# Side-chain changes in a minibinder against a DksA/TraR zinc finger protein

The target is a DksA/TraR C4-type zinc finger domain-containing protein from Candidatus Yanofskybacteria, or possibly one domain of it.

Target sequence: MDKEELKKLLENLNNRVKEIDNELASIATENPLVRGDFNVRVEDVGQSQEDAAQEAGELDRQQALVNTLETERKDVITTINKIKSGEYGRCEKCSTDINPARLRAMPAALFCIGCAKKTRF

Starting minibinder, 63 residues: QSAKDRALDLIEKVLNLVSQGKNEKARKLVEKATRFVKRLPDEAERRDFLRELAGIQDLIEEQ

This is the structural model for those sequences.
Amino acid sequence: MDKEELKKLLENLNNRVKEIDNELASIATENPLVRGDFNVRVEDVGQSQEDAAQEAGELDRQQALVNTLETERKDVITTINKIKSGEYGRCEKCSTDINPARLRAMPAALFCIGCAKKTRF
Amino acid sequence: QSAKDRALDLIEKVLNLVSQGKNEKARKLVEKATRFVKRLPDEAERRDFLRELAGIQDLIEEQ
């Protein structure tokens, strides 16, 4: 990958970090207990069990989203550092070159397919 | 073979088709892989796989 391609990739990765930070800030600001129906009235006794179950389900979905975004953010930052150190495109585990098509599809990919099978996300 | 391994096998096959320039076959396999991945129970794995498949779809459409 030539110097100009790496420069554009670096810009795109920095933009991706900003996008992730914006999405995470949206989730943190919008507490599931306050989102949309965030001011559950104390006197709404009849809806408490069903509303609590729905809120618990939404909390689970939002926590999974937060976990995924935090993992992607970490991977993107690692990739940025690898570009700056001249190590971009090598698998973090086995040091082999990652399939170029995989890198084009997922610029922040840190593992080859074989190593991805051996690791938990 | 775990569901995660099957998803990665599908992704690897799609990537190989894209590398060979077989975009129609790749597009069809992306659709199949997407349907398979949407049924995965782990939400974090499902989102990661869907993100990779979306990236491959974008790559196919750029060609």
């Amino acid at each position: 990958m030539d110097k100009e391609e790496l420069k554009k990739l670096l810009e795109n990765l920095n933009n991706r970090v900003k996008e992730i930070d914006n999405e995470l800030a949206s989730i943190a600001t919008e507490n599931p207990l306050v989102r949309g129906d965030f001011n559950v009235r104390v006197e709404d006794v009849g809806q408490s069990q069903e509303d609590a179950a729905q809120e618990a389900g939404e909390l689970d979905r939002q926590q999974a989203l937060v976990n995924t975004l935090e993992t992607e953010r970490k991977d993107v930052i690692t990739t940025i550092n690898k570009i700056k150190s001249g190590e971009y495109g090598r698998c973090e585990k086995c040091s082999t070159d990652i399939n170029p098509a995989r890198l084009r599809a997922m610029p922040a990919a840190l593992f080859c397919i074989g190593c991805a099978k051996k690791t938990r996300f | 073979q775990s569901a995660k391994d099957r998803a990665l096998d599908l992704i690897e096959k799609v990537l190989n088709l894209v590398s060979q320039g077989k975009n129609e076959k790749a597009r069809k396999l992306v659709e199949k892989a997407t349907r398979f991945v949407k049924r995965l129970p782990d939400e974090a794995e499902r989102r990661d796989f869907l993100r990779e498949l979306a990236g491959i779809q974008d790559l196919i459409e750029e060609q």

The site is mostly helical. Binder helix 1 lies against target Ala101, Arg102, Ile113, Ala116 and Lys117, while helix 3 reaches from target Thr68 and Glu72 to Arg104, Ala105 and Met106. All structures and binding effects here are computed rather than measured. Each variant is built on the template, meaning the best design so far, and every change is in the binder.

1. With tyrosine in place of Leu15 and leucine in place of Phe49, binding would probably be improved. Tyr15 keeps the leucine's contacts with target Ala101 and Arg102 and adds Ala105 and Ile113, while position 49 makes no lasting contact either way. The larger ring plausibly covers this patch better, though neither change is tested alone. Both enter the template.

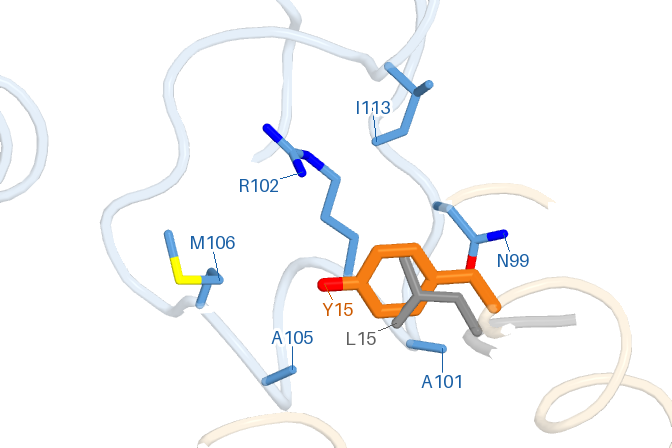
Tyrosine (orange) in place of Leu15 (gray), with target Ala101, Arg102, Ala105 and Ile113 in blue. Throughout, dashed lines are the polar contacts of just the one model drawn; the text counts only contacts that most of the models share.

2. The binder takes aspartate in place of Glu43, proline in place of Gly55 and glutamate in place of Leu59, and its predicted affinity falls sharply. No reliable complex emerges. Glu43 and Gly55 only graze the target, whereas Leu59 rests on target Ala101 and Arg104. A proline within helix 3 and a charge at that packing site could each be responsible.

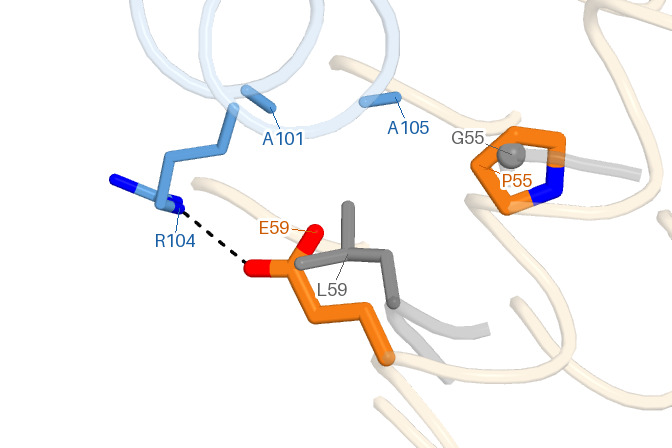
Glutamate in place of Leu59 and proline in place of Gly55, near target Ala101, Arg104 and Ala105.

3. On this prediction, methionine in place of Ile11 and aspartate in place of Glu12 would make binding weaker. Asp12 still meets target Ile113 but loses the salt bridge to target Lys117, presumably for lack of reach. Position 11 also gives up a marginal contact with that isoleucine, so either change may contribute.

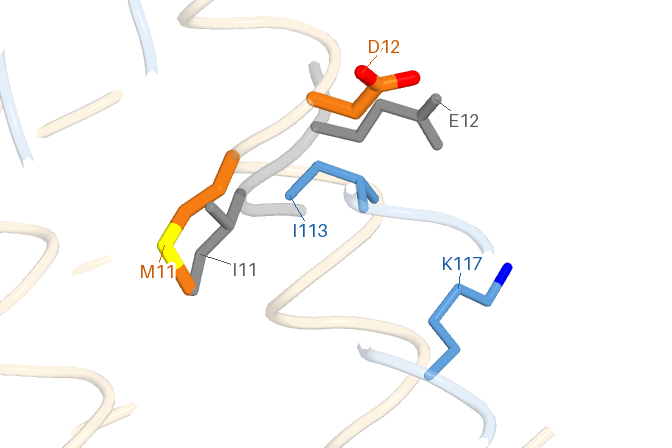
Aspartate in place of Glu12 and methionine in place of Ile11, near target Ile113 and Lys117.

4. The variant with glutamine in place of Arg47 and tryptophan in place of Glu52 is predicted to perform far worse than the template. Its placement is uncertain. In the template, Arg47 lies on target Leu65 and Thr68, and Glu52 pairs with target Arg102 while touching Met106. A bulky, neutral indole cannot supply that ion pair, which may explain part of the loss.

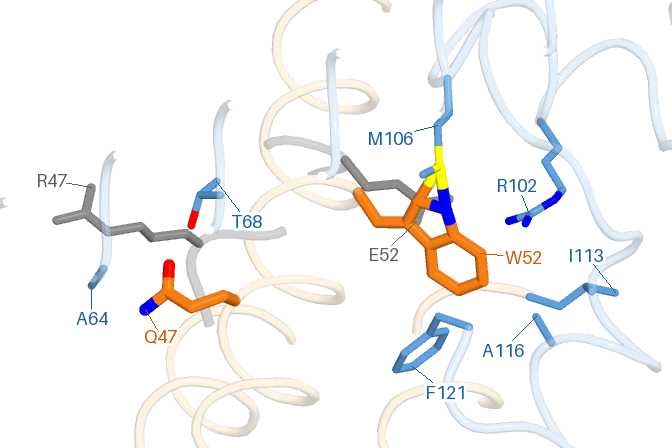
Tryptophan in place of Glu52 and glutamine in place of Arg47, near target Thr68, Arg102 and Met106.

5. With aspartate in place of both Glu52 and Leu59, computed affinity is much lower. There is no dependable geometry to inspect. Asp52 keeps the charge but may be too short for target Arg102, and Asp59 offers little of the hydrocarbon that leucine sets against target Ala101 and Arg104.

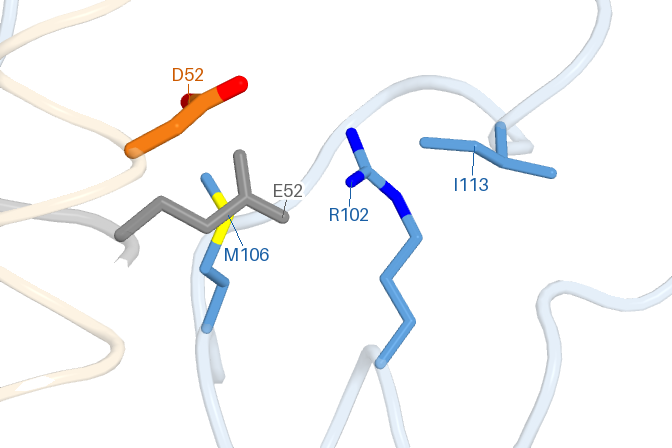
Aspartate in place of Glu52, near target Arg102, Met106 and Ile113.

6. The computed verdict on phenylalanine in place of Asp5, asparagine in place of Arg47 and serine in place of Arg51 is greatly reduced binding. The binder finds no convincing position. The template's two arginines cover target Leu65, Thr68 and Glu72, which short polar side chains might leave bare. Asp5 only brushes target Lys117.

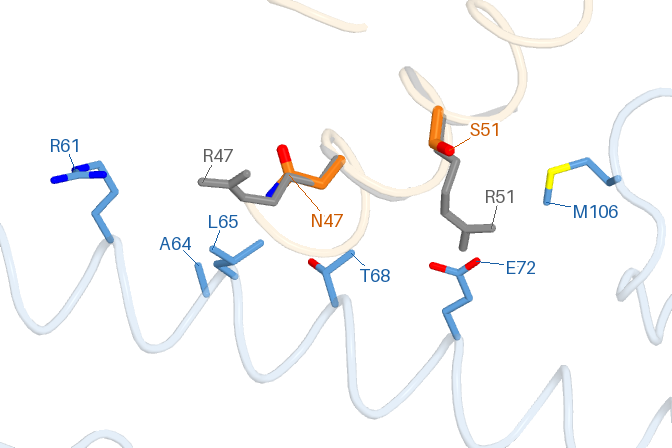
Serine in place of Arg51 and asparagine in place of Arg47, overlaid on the template's pose near target Leu65, Thr68 and Glu72.

7. With phenylalanine in place of Ile11, histidine in place of Arg51 and leucine in place of Glu52, binding would probably be severely compromised. The new contacts cannot be trusted, but leucine cannot form the salt bridge to target Arg102. Histidine may also fall short of target Glu72, and Phe11 adds bulk where there was little target contact.

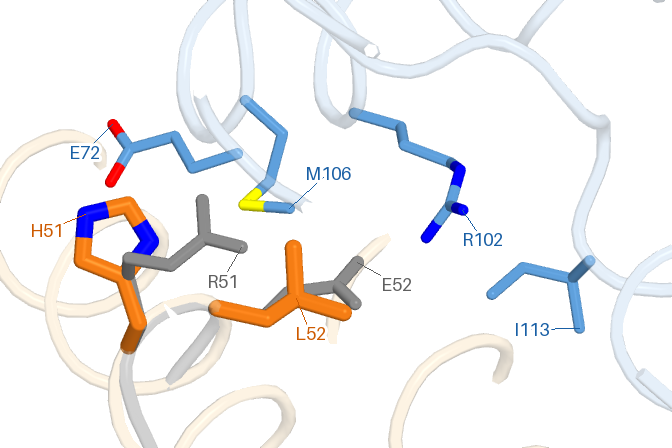
Leucine in place of Glu52 and histidine in place of Arg51, overlaid on the template's pose near target Glu72, Arg102 and Met106.

8. The binder receives lysine in place of Glu12, leucine in place of Tyr15 and asparagine in place of Arg47, and its predicted affinity falls steeply. The complex is poorly defined. Possible causes are a positive charge facing target Lys117, loss of the tyrosine's broad footprint, and less coverage of target Leu65 and Thr68.

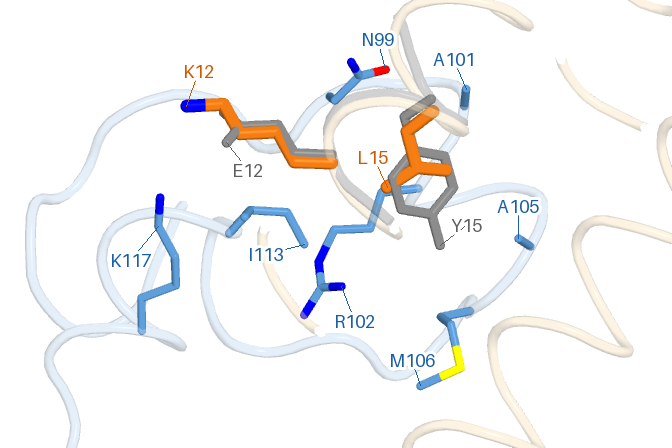
Leucine in place of Tyr15 and lysine in place of Glu12, overlaid on the template's pose near target Ala105, Ile113 and Lys117.

9. On this prediction, arginine in place of both Glu12 and Glu52 would make binding much weaker. The template's glutamates pair with target Lys117 and Arg102, respectively. Repulsion is the natural inference when both charges are reversed, although there is no reliable structure to confirm it.

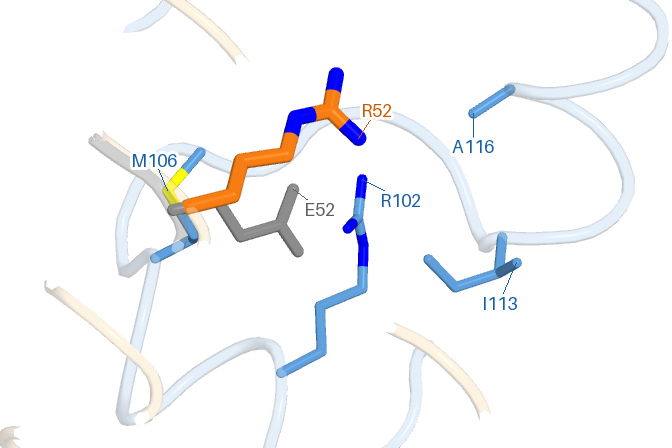
Arginine in place of Glu52, overlaid on the template's pose near target Arg102 and Met106.

10. The variant with isoleucine in place of Arg47 and arginine in place of Asp48 is predicted to perform better than the template. Asp48 hardly reaches the target, whereas Arg48 pairs with target Asp75 and lies against Phe121. Ile47 keeps target Thr68 but not Leu65, and binder Lys4 gains hydrogen bonds to the backbone of target Lys117 and Thr119. These gains apparently outweigh binder Tyr15 leaving target Ile113 and binder Arg51 leaving target Glu72. Both changes are carried forward.

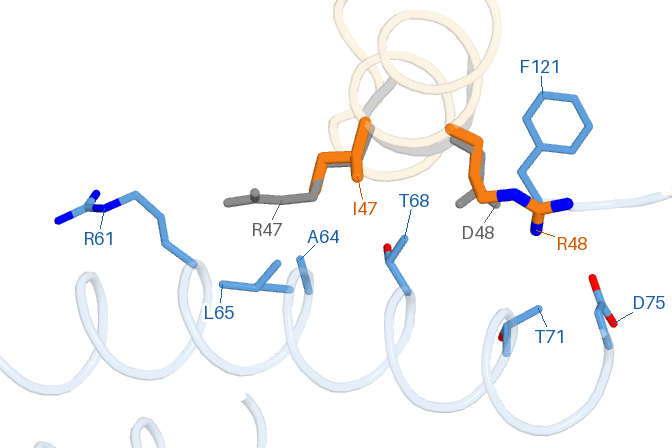
Isoleucine in place of Arg47 and arginine in place of Asp48, near target Thr68, Asp75 and Phe121.

11. With aspartate in place of Glu12 and methionine in place of Arg48, computed affinity is about the same. In this template Glu12 contacts only target Ile113, and aspartate preserves that. Met48 loses the bridge to target Asp75 but lies across Thr68 and Phe121, while binder Tyr15 regains target Ile113. Packing may offset the lost ion pair, and the template stays.

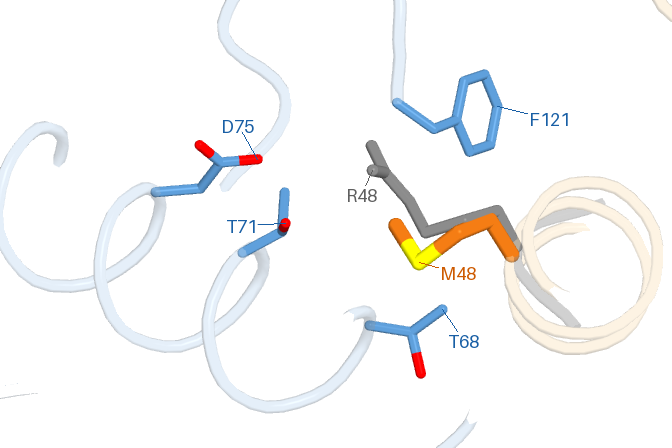
Methionine in place of Arg48, near target Thr68, Asp75 and Phe121.

12. The computed verdict on glutamate in place of Asp9 and leucine in place of Arg48 is reduced binding. Leu48 touches the same residues as the tolerated methionine, so suspicion falls on Glu9, though without proof. It meets target Lys117 without the aspartate's salt bridge. Binder Glu12 takes up that pairing, but binder Lys4 and Asp5 lose hold of the same lysine.

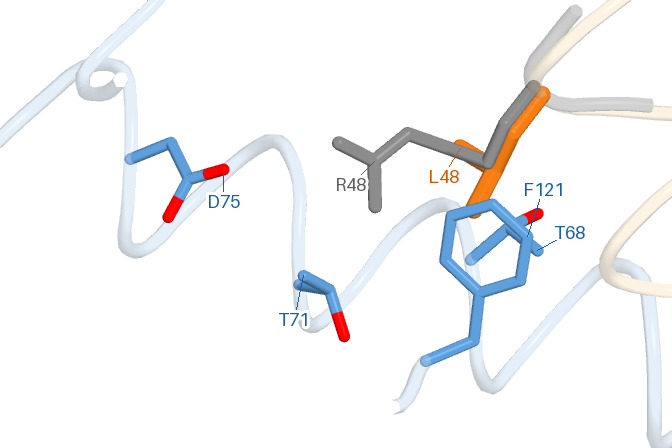
Leucine in place of Arg48, near target Thr68, Asp75 and Phe121.

13. With tyrosine in place of Leu8 and valine in place of Leu59, binding would probably be essentially untouched. Tyr8 covers target Ile113, Ala116 and Lys117 just as leucine does, and Val59 keeps target Arg104 while trading Ala101 for Ala105. New hydrogen bonds to target Asn99 and Arg104 seem to balance contacts lost by binder Lys4 and Glu45. Neither change is kept.

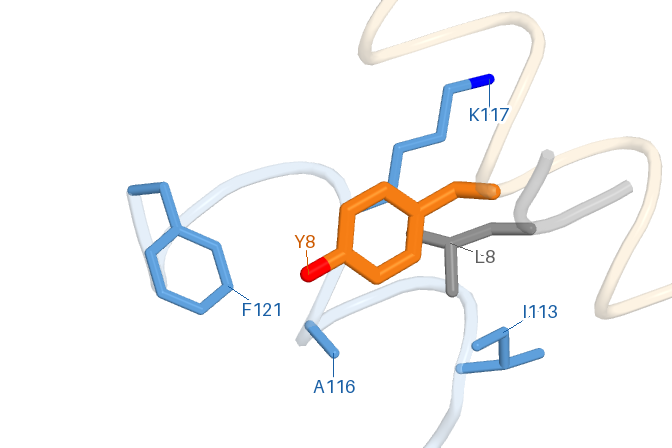
Tyrosine in place of Leu8, near target Ile113, Ala116 and Lys117.

14. The binder takes glutamate in place of Asp5 and aspartate in place of Glu45, and its predicted affinity holds roughly steady. Position 5 loosens from target Lys117, and position 45 leaves target Phe121. Possibly in compensation, binder Glu12 pairs with that lysine and binder Tyr15 reaches target Ile113. The template is retained.

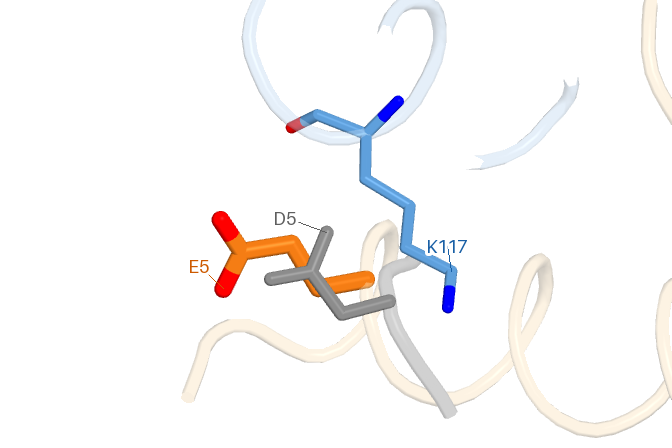
Glutamate in place of Asp5, near target Lys117.

15. On this prediction, tryptophan in place of Arg48, valine in place of Ile56 and arginine in place of Leu59 would make binding weaker. Trp48 spreads over target Thr68, Thr71, Glu72, Met106 and Phe121, and position 56 remains marginal. However, the bridge to target Asp75 goes, binder Lys4 loses its hydrogen bonds to the target backbone, and Arg59 sits against the like charge of target Arg104. The wider contact apparently fails to cover these costs.

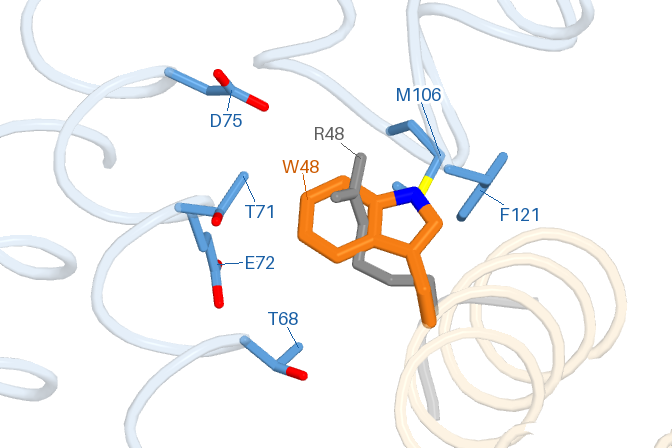
Tryptophan in place of Arg48, near target Thr68, Thr71, Glu72, Met106 and Phe121.

16. The variant with tyrosine in place of Glu43, glutamine in place of Arg46 and alanine in place of Gly55 is predicted to perform better than the template. Position 43 moves from target Ala64 onto Asp60 and Arg61, and Gln46 just brushes that arginine. Ala55 sets a methyl against target Ala105 and may also steady the helix. Binder Ile47 gains target Ala64 and binder Arg51 pairs with target Glu23, although binder Leu59 leaves target Ala101. The credit cannot be divided, and all three changes enter the template.

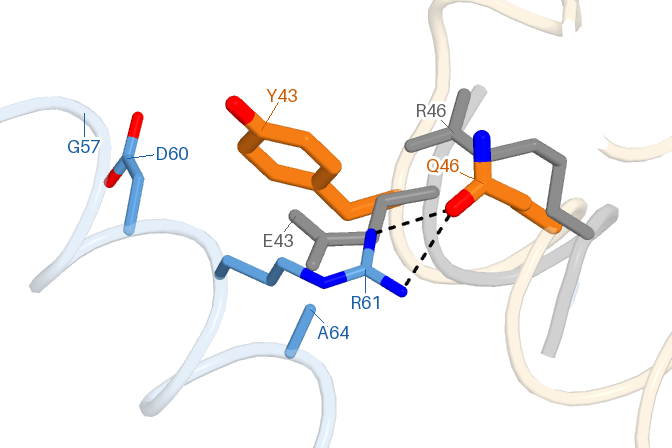
Tyrosine in place of Glu43 and glutamine in place of Arg46, near target Asp60, Arg61 and Ala64.

17. With arginine in place of Tyr15 and valine in place of Ala55, computed affinity is far lower. The binder cannot be placed with confidence. Both original residues rest on target Ala105. Arg15 would bring positive charge beside target Arg102, and branched valine may crowd a spot that accommodates alanine.

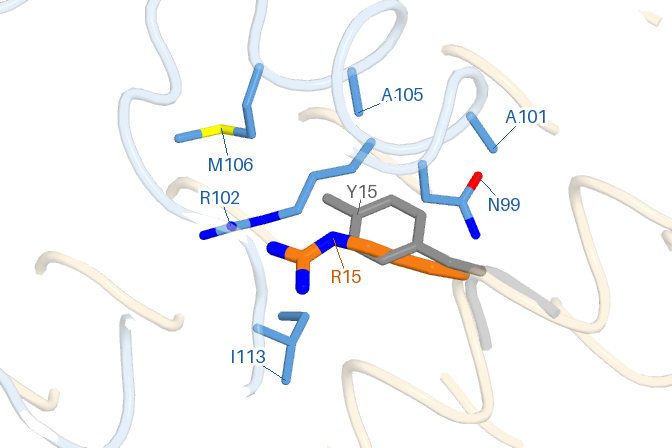
Arginine in place of Tyr15, overlaid on the template's pose near target Ala101, Arg102 and Ala105.

18. The computed verdict on asparagine in place of Asp9, serine in place of Tyr15 and asparagine in place of Gln63 is greatly reduced binding. Ser15 retains only target Ala101, Asn9 turns the salt bridge with target Lys117 into a hydrogen bond, and position 63 loses a faint contact. Binder Glu52 and Ala55 also release target Arg102 and Ala105, suggesting that the tyrosine helps seat this patch. New hydrogen bonds to target Asn99 and Ala116 do not appear to compensate.

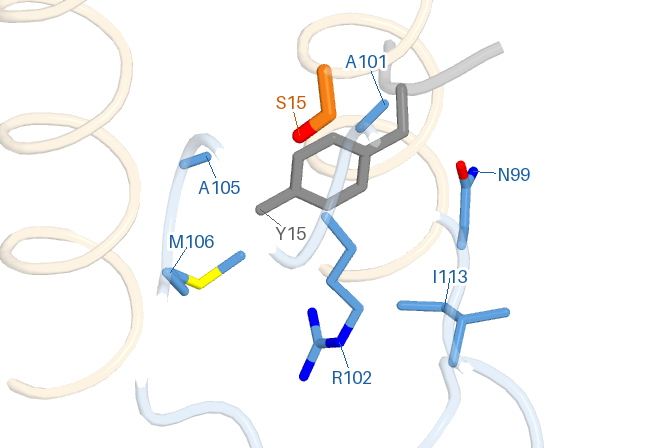
Serine in place of Tyr15, near target Asn99, Ala101, Arg102 and Ala105.

The best design is variant 16, which includes the changes from variants 1 and 10. It is predicted to bind far better than the start, with a confidently modelled interface.

Final sequence: QSAKDRALDLIEKVYNLVSQGKNEKARKLVEKATRFVKRLPDYAEQIRLLRELAAIQDLIEEQ

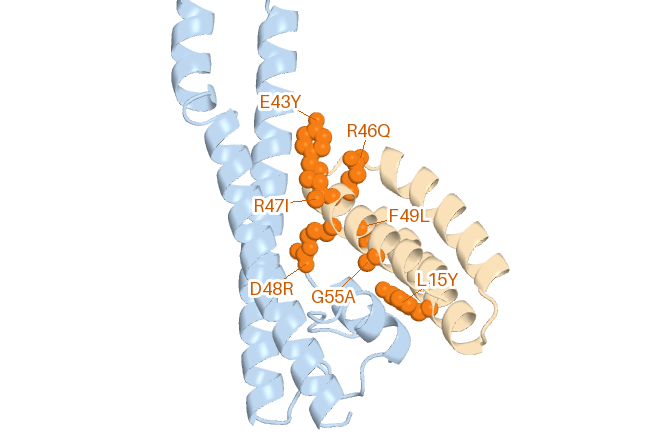
The final complex, with the target pale blue, the binder pale orange and side chains that differ from the start as orange spheres.

On helix 1, the predictions favor an aromatic ring at position 15 over target Ala101, Arg102 and Ala105, and leucine or tyrosine at 8 against target Ile113 and Ala116. Binder Asp9 pairs with target Lys117, and binder Lys4 holds the neighboring target backbone.

On helix 3, they favor glutamate at 52 for target Arg102, a small alanine at 55, aliphatic side chains at 47 and 59, and tyrosine at 43. Position 48 suits a long, flexible arginine or methionine against target Thr68 and Phe121. Its bridge to target Asp75 is absent from the final model and seems dispensable.

The predictions disfavor variants that replace binder Glu52 or Tyr15, face the target's basic residues with new positive charge, or carry a smaller polar residue at 47, proline or valine at 55, or a charge at 59. Every variant combines changes, so these preferences remain inferences.